Target, an SCP-2 sterol transfer family protein from Collinsella (possibly one domain of it): MRELFDARAVLFQSEDEGESLCIECAATREGGLAVLQESDGPLTLWCFEESPHRIETEVAPEDMGALLVHFRADNAGMLPAMLRMRFTGHESGQRIRRMLRGLQVPYRVYENAPVR

Starting nanobody: QVQLQESGGGLVQAGGSLRLSCAASGTTLSTWNTGWYRQAPGKERELVAGINIRGSTFYADSVKGRFTISRDNAKNTVYLQMNSLKPEDTAVYYCAVGGRGSFPKFGENAYWGQGTQVTVSS

Folding the sequences together gives this model.
Amino acid sequence: MRELFDARAVLFQSEDEGESLCIECAATREGGLAVLQESDGPLTLWCFEESPHRIETEVAPEDMGALLVHFRADNAGMLPAMLRMRFTGHESGQRIRRMLRGLQVPYRVYENAPVR
Amino acid sequence: QVQLQESGGGLVQAGGSLRLSCAASGTTLSTWNTGWYRQAPGKERELVAGINIRGSTFYADSVKGRFTISRDNAKNTVYLQMNSLKPEDTAVYYCAVGGRGSFPKFGENAYWGQGTQVTVSS
């Protein structure tokens, strides 16, 4: 089904000197959480050795329990706005992952892979 | 533990050259992305040049063609060769190291040196 919980929040966005960076989070249709960081430019290429570069952090629906309790949220759809209140700036993705580790919430990280 | 020590700053006339050094102790520089940053009075700190763990380099547009970053792994030292200096290059220059996954344009590094003053007179 479509993600009717796909409330979204932009945590950080910039475009400056040929470099773009956008970090956003959203609830997934299955009731999990996704945080997407996407950047493109010469600094991205230097830092990550590829550009554009994407980093996606995902918390599966079955692993959301401790996170929902921590924020006192009734469902995943409430989380993007709550995360935006606490996690802004160009390192928002890393800071969210640090929080997830501290709460012992499992997550997976996906990075750009070459397209075949 | 980890210490970064800059040297080589000073006063120079426009068109001149300086070579900055960043010597590290307590860590191996080749395991970090290393950057040179500068901050002029009243300005934000900016990334000027970087060298990543594989040796690939980055330069801000304002210094491309004039500055060269290099790393000497045997001396555990990163250099910034600054040629054709202009008065607008006047700033405190900092060496810093950071891991992969940080976006270094905004200066979020694990360790910083104390800085060395570069002054370019006209």

The site centers on a helical stretch of the target carrying L43, W46, C47 and F48. Around it lie strand residues F12, D16, E19, L21 and E111 and loop residues E49, H90 and E91, giving a hydrophobic patch with an acidic rim. The nanobody's CDR2 sits against target W46 and E49, while CDR3 spreads over the rest.

All structures here are modeled, and every binding outcome is a prediction drawn from them, with nothing measured. Numbering is sequential along each chain, with no antibody scheme. Replacements are always in the nanobody, and each mutant is compared with the working design, the best so far.

## Mutant 1

The E108D/N109G mutant should bind more tightly than the starting nanobody. In CDR3, E108 rests against target H90 and E91. The shorter aspartate hydrogen-bonds to H90, though it remains near the like charge of E91, and binder F106 picks up target L21. Position 109 makes no steady contact either way. The hydrogen bond is a plausible cause, but the replacements aren't tested separately. Both enter the working design.

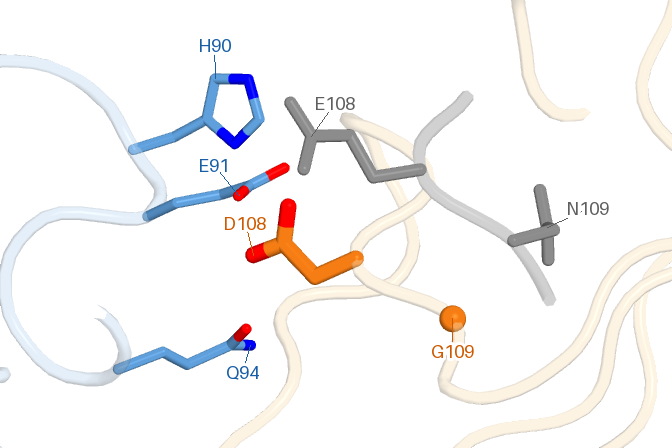
E108D and N109G near target H90, E91 and Q94, with old side chains gray, new ones orange and target residues blue. Here and below, any dashes link polar atoms that lie close in one sampled model; a bond that most other predictions lack is treated as absent in the text.

## Mutant 2

For predicted binding, G50A/R54T/P104V/F106S is strongly detrimental. No reliable pose emerges, so only the old contacts can guide us. In CDR2, R54T removes the charge that pairs with target E49. In CDR3, F106S strips away a ring lying on target F12, L21 and H90. Either loss could matter, as could the changes at 50 and 104 beside target W46.

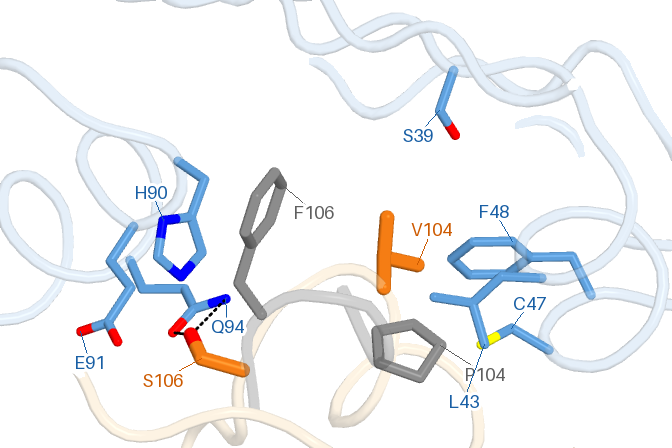
P104V and F106S with target L43, C47, F48 and H90.

## Mutant 3

N52D/S56R/P104S is worth a look because it is predicted to impair binding severely. The model can't settle on a complex. N52 hydrogen-bonds to the backbone of target W46, and aspartate lacks its donor group. S56R adds bulk beside that tryptophan, while P104S puts a small polar residue where proline covers target W46 and C47, probably a poor match for a greasy surface.

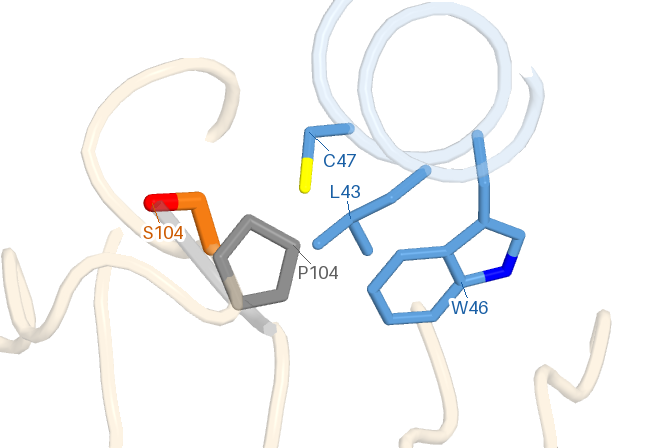
P104S with target L43, W46 and C47.

## Mutant 4

The predicted label for N33G/G50P/R54S/F106Y is strongly affinity-reducing. Its placement is uncertain. N33 in CDR1 and G50 in CDR2 only graze target W46, but glycine and proline can change a backbone's preferred shape. R54S gives up the salt bridge to target E49. With all that going on, the extra hydroxyl at 106 can't be judged.

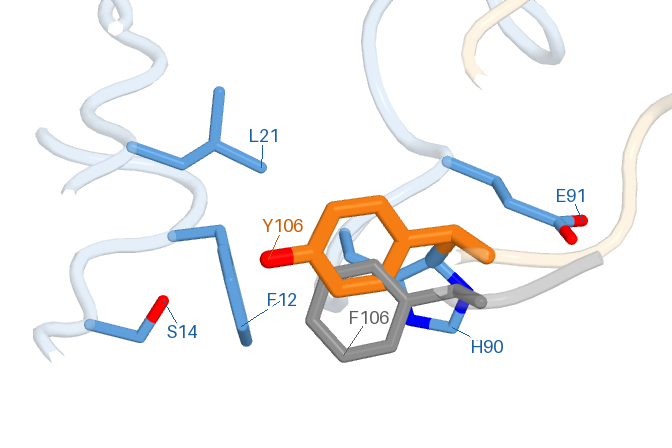
F106Y with target F12, L21 and H90.

## Mutant 5

The R100Y/K105Y mutant should bind less tightly than the working design. These CDR3 residues form salt bridges, R100 with target E111 and K105 with target D16, and K105 also leans on target L43. No dependable pose shows what the tyrosines do, but removing two positive charges facing an acidic rim is a reasonable explanation.

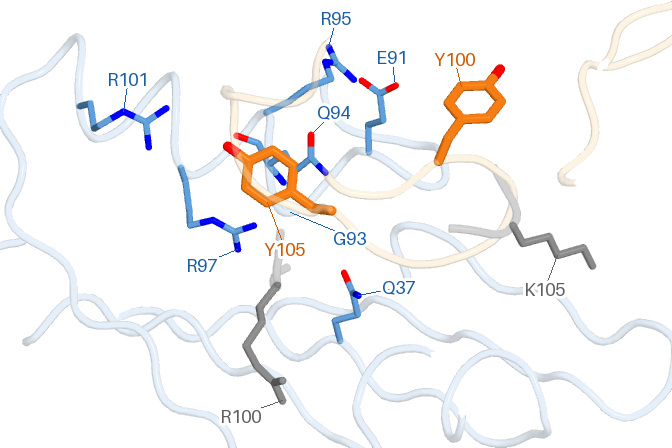
R100Y and K105Y laid onto the earlier pose, with target Q37, E91, Q94 and R97.

## Mutant 6

As far as modeled binding goes, G50N/R54K/S56Y is very harmful, and the binding mode is unresolved. Lysine keeps the charge facing target E49, so charge alone at 54 doesn't protect this combination. The other two replacements enlarge small residues beside target W46, which may crowd the close approach that lets the S56 backbone hydrogen-bond to it.

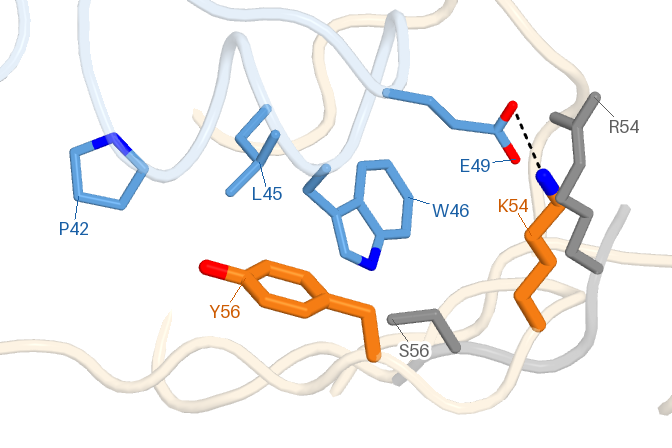
R54K and S56Y with target P42, W46 and E49.

## Mutant 7

S102K/K105E deserves a look because it is expected to weaken binding. Here the nanobody shifts position. E105 trades the lysine's contacts with target D16 and L43 for a salt bridge to target R97, which binder D108 also reaches. K102 merely brushes target C47. Meanwhile, binder P104 comes off target W46 and C47, and binder F103 off target E19. The new salt bridges apparently don't pay for the lost packing.

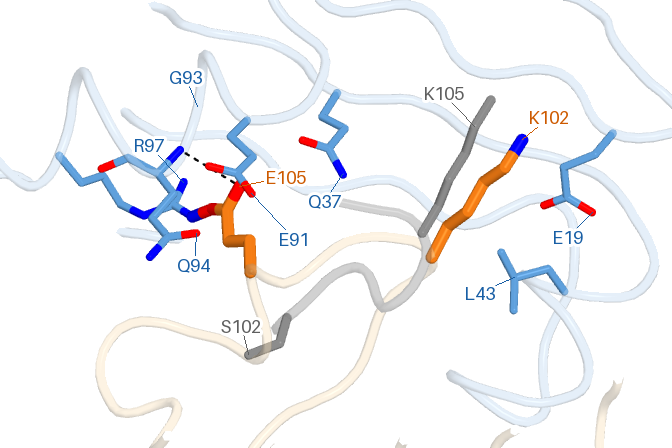
S102K and K105E with target E19, L43, E91 and R97, the old binder laid onto the new pose.

## Mutant 8

R54Y/F103L/F106L gets the prediction affinity-reducing, with no trustworthy geometry. F103 lies against target E19, L21 and S39, and F106 against target F12, L21 and H90. Leucine stays hydrophobic but lacks a broad, flat face, so it may fill these spaces less well. The salt bridge from R54 to target E49 is also removed, which muddies the attribution.

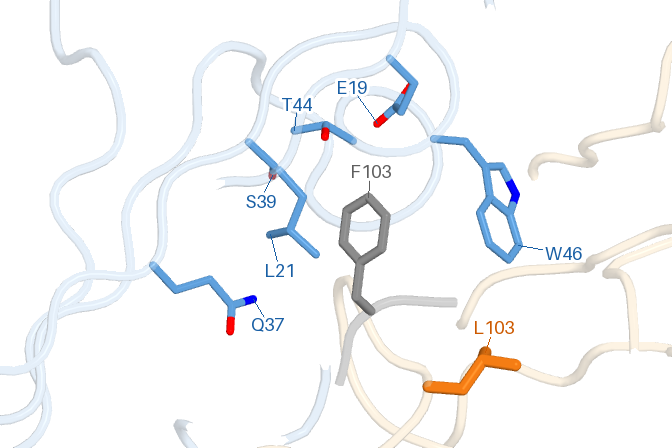
F103L laid onto the earlier pose, with target E19, L21 and S39.

## Mutant 9

The S56A/G101N/F103K/F106K mutant should bind far less tightly than the working design. No convincing complex forms. Both CDR3 phenylalanines flanking target L21 become charged, likely a bad trade on nonpolar surface. G101N adds a side chain close to target F48, I55 and Q94. S56 hydrogen-bonds through its backbone, which alanine could in principle still do.

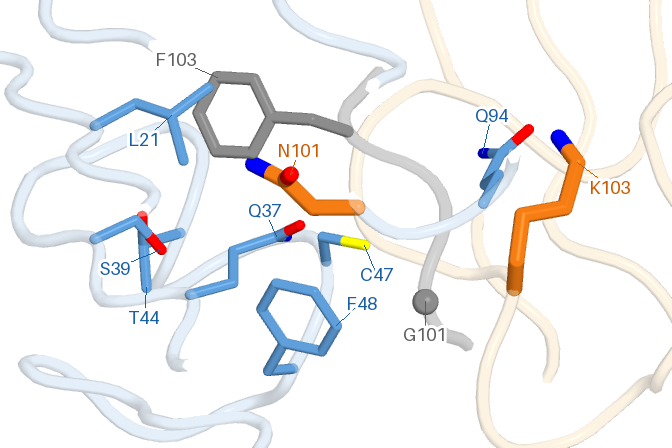
G101N and F103K laid onto the earlier pose, with target L21, S39, F48 and Q94.

## Mutant 10

The modeled effect of R54K/S56L/F58D on binding is heavily negative. The pose is unreliable, but F58D is an obvious suspect, swapping a CDR2 ring that covers target L43 and W46 for a carboxylate that is costly to bury. Leucine at 56 and lysine at 54 may also disturb the fit at target W46 and E49.

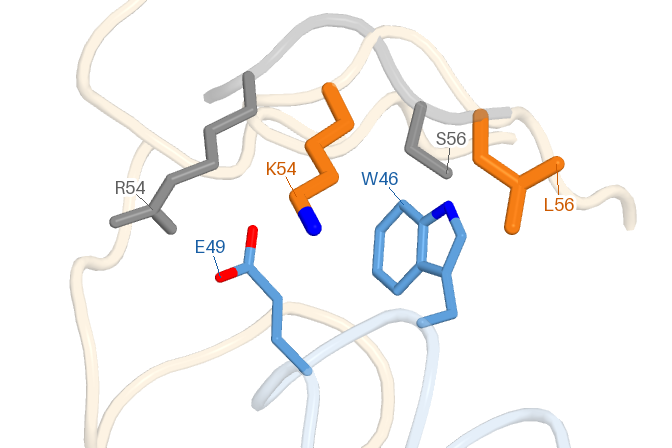
R54K and S56L with target W46 and E49.

## Mutant 11

N33S/G50S/S102R is of interest because it sharply lowers predicted binding and leaves the docking undetermined. All three original residues touch the target only lightly, around W46, C47 and F48, so lost contacts explain little. Perhaps 50 and 102 occupy tight spaces, with arginine especially hard to accommodate.

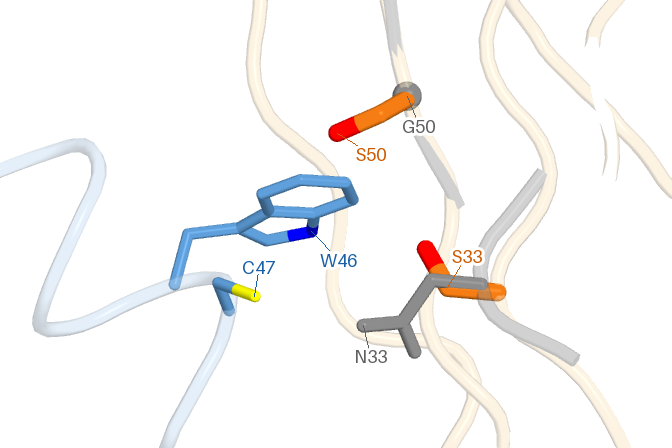
N33S and G50S laid onto the earlier pose, with target W46 and C47.

## Mutant 12

The computed call on K105H/D108R is affinity-reducing. Arginine might seem a good answer to the negative charge of target E91, but it replaces the aspartate that hydrogen-bonds to target H90. Histidine, mostly neutral, is also a poor substitute for lysine opposite target D16. Without a credible pose, neither explanation can be checked.

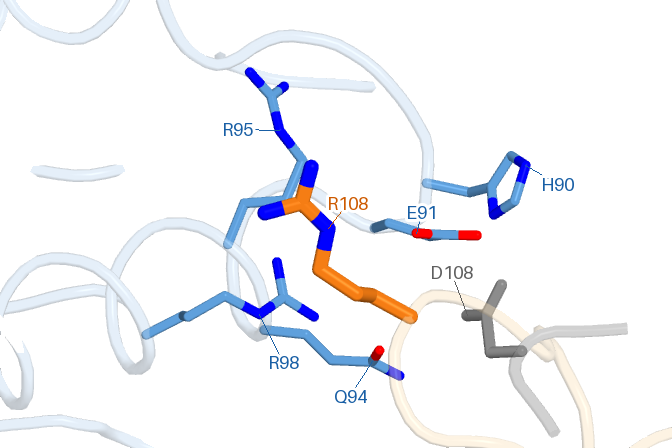
D108R laid onto the earlier pose, with target H90, E91, R95 and R98.

## Mutant 13

The N33F/R54Y/F103Y/F106V mutant should bind more weakly than the working design. F33 gains packing on target C47, and Y103 hydrogen-bonds to target E19 and reaches L43. However, Y54 touches target E49 without a salt bridge, V106 keeps target H90 but loses F12 and L21, and binder D108 loses its hydrogen bond. The losses seem to outweigh the gains, so a useful replacement could be masked.

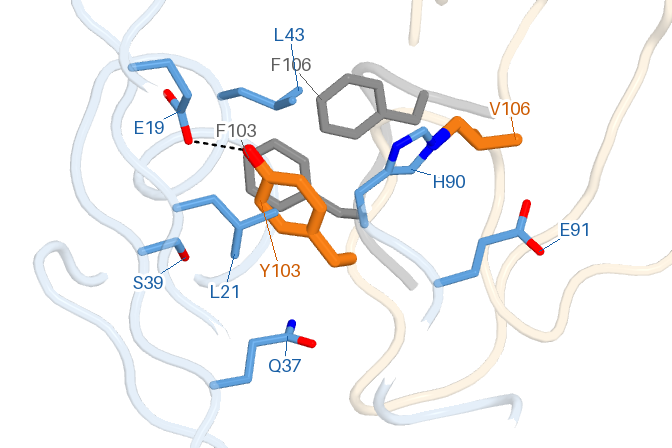
F103Y and F106V with target E19, L21, S39 and H90.

## Mutant 14

For binding, G50R/G101D is predicted to be badly detrimental. The model finds no firm placement. G50 sits just at target W46, and G101 skims target Q37, F48, I55, Q94 and R97. Both become charged residues, which probably demands room that isn't there or disrupts backbone shapes that glycine allows.

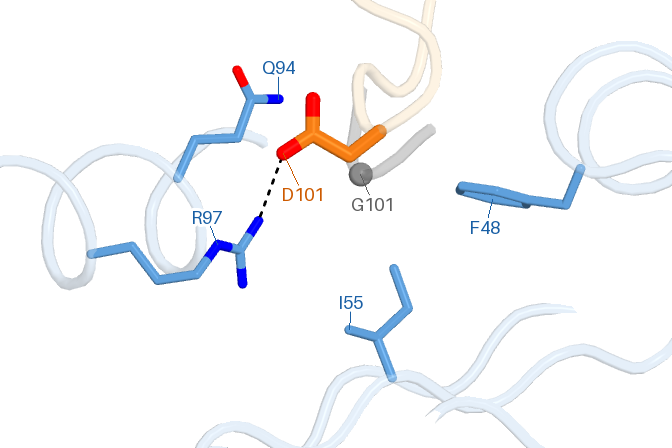
G101D with target F48, I55, Q94 and R97.

## Mutant 15

F58G/S102R merits attention because it is predicted to damage binding greatly. There is no well-defined pose. Glycine removes the whole side chain covering target L43 and W46, and arginine again brings length and charge next to target C47 and F48. Both are plausible liabilities, and this pair can't separate them.

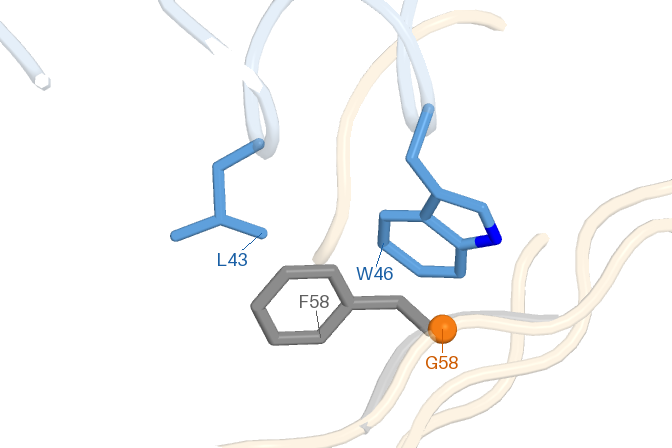
F58G laid onto the earlier pose, with target L43 and W46.

## Mutant 16

I51F/N52L/S102L is classed as strongly affinity-reducing in the prediction, again without a secure pose. N52L can't make the side-chain hydrogen bond to the backbone of target W46, and I51F enlarges its CDR2 neighbor. Leucine at 102 suits target C47 and F48 chemically but may be too big. Added hydrophobic bulk doesn't automatically help here.

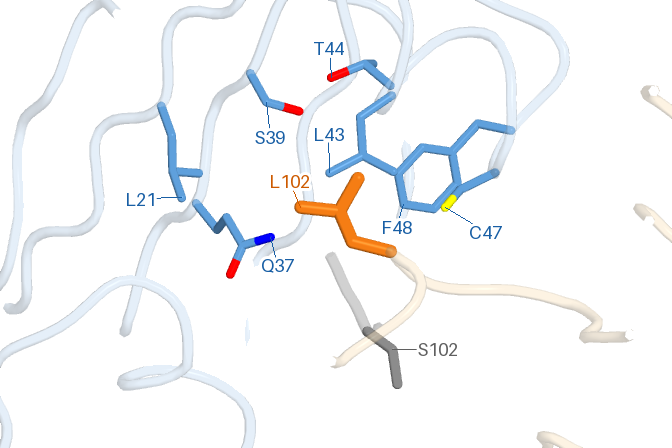
S102L with target L43, C47 and F48.

## Mutant 17

The F58Y/F103Y/P104M mutant should bind far more tightly than the working design. Y58 keeps the aromatic packing on target L43 and W46. Y103 retains its old partners, adds target L43 and F48, and hydrogen-bonds to target E19, suiting a spot where nonpolar surface meets an acid. M104 covers target W46 and C47 as proline does, perhaps molding to them better.

The gain comes despite binder R100 losing its salt bridge to target E111 and binder F106 losing target L21. F103Y has the clearest new contacts, but it also appears in mutant 13, so it can't take the credit alone. All three join the working design.

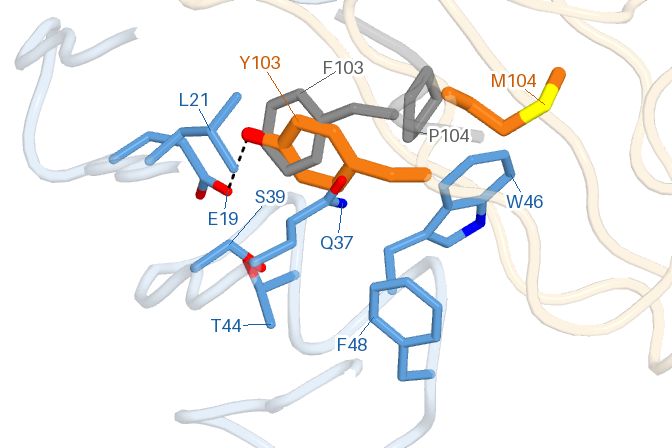
F103Y and P104M with target E19, L21, W46 and F48.

## Mutant 18

As far as predicted binding goes, L29I/N52T/S102T/F106Y is beneficial. Y106 stays on target H90 and exchanges F12 for L21. T52 packs against target W46 like the asparagine, whose hydrogen bond is already absent in the working design. T102 remains a light contact with target C47 and F48, and position 29 in CDR1 has no lasting contact. These modest changes don't clearly explain the gain. All four are carried forward.

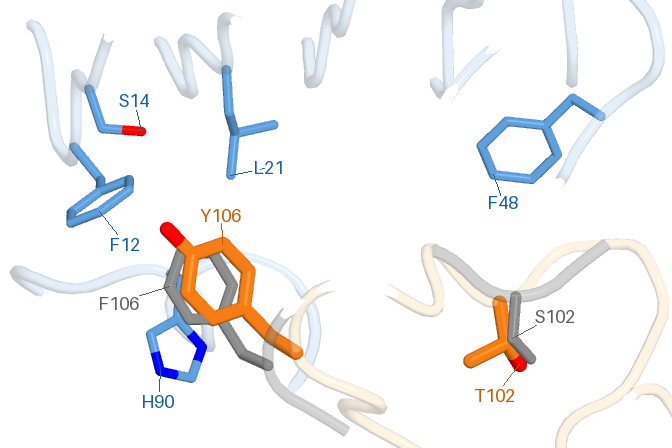
F106Y and S102T with target F12, L21, F48 and H90.

## Mutant 19

G50Q/I51K/Y58F/Y103V is worth examining because it is expected to cut binding drastically. No pose is reliable. Valine can neither hydrogen-bond to target E19 nor, probably, span target L21, S39, L43 and F48 as Y103 does. G50Q and I51K put long polar side chains near target W46. Y58F restores a residue that works in earlier designs, making it the least likely culprit.

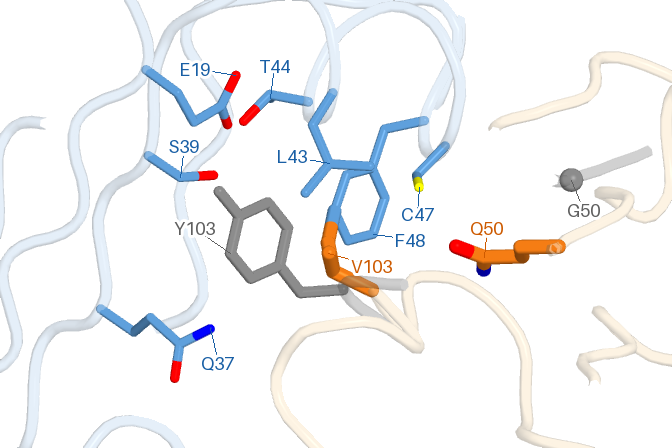
Y103V and G50Q with target E19, S39, L43 and F48.

## The final design

Mutant 18 is the overall best, with a confidently modeled interface and far better predicted binding than the start. It carries L29I, N52T, F58Y, S102T, F103Y, P104M, F106Y, E108D and N109G.

Final sequence: QVQLQESGGGLVQAGGSLRLSCAASGTTISTWNTGWYRQAPGKERELVAGITIRGSTYYADSVKGRFTISRDNAKNTVYLQMNSLKPEDTAVYYCAVGGRGTYMKYGDGAYWGQGTQVTVSS

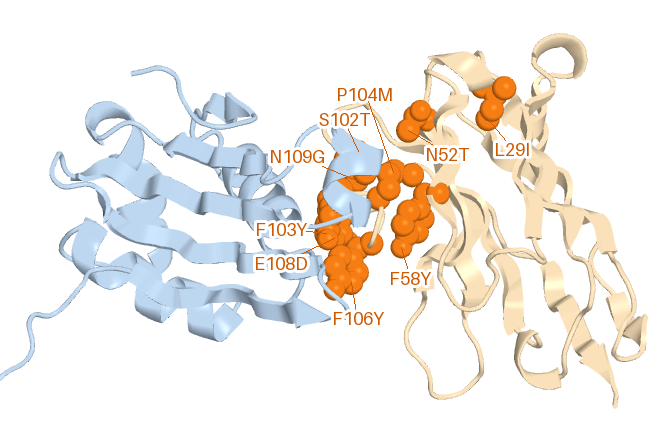
The whole final complex, with the target pale blue, the binder pale orange and side chains that differ from the start as orange spheres.

## What this target wants

The predictions favor covering target L43, W46 and C47 with an aromatic at binder 58, methionine at 104 and a compact threonine at 52. They favor tyrosine at 103, packing on target L21, L43 and F48 while hydrogen-bonding to E19, and another ring at 106 against target L21 and H90.

Around the edge, they favor binder R54 paired with target E49, S56 with its backbone bonded to target W46, K105 along target L43, and D108 hydrogen-bonded to target H90. The starting salt bridges to target D16 and E111 are absent from the final model, so they look less central than the packing.

Avoid shrinking or charging the rings at 58, 103 and 106, or putting anything much larger than threonine at 102. Keep the glycines at 50 and 101, since every mutant that replaces either is predicted to bind far more weakly. All of these replacements come in combinations, so the preferences at single positions remain inferences.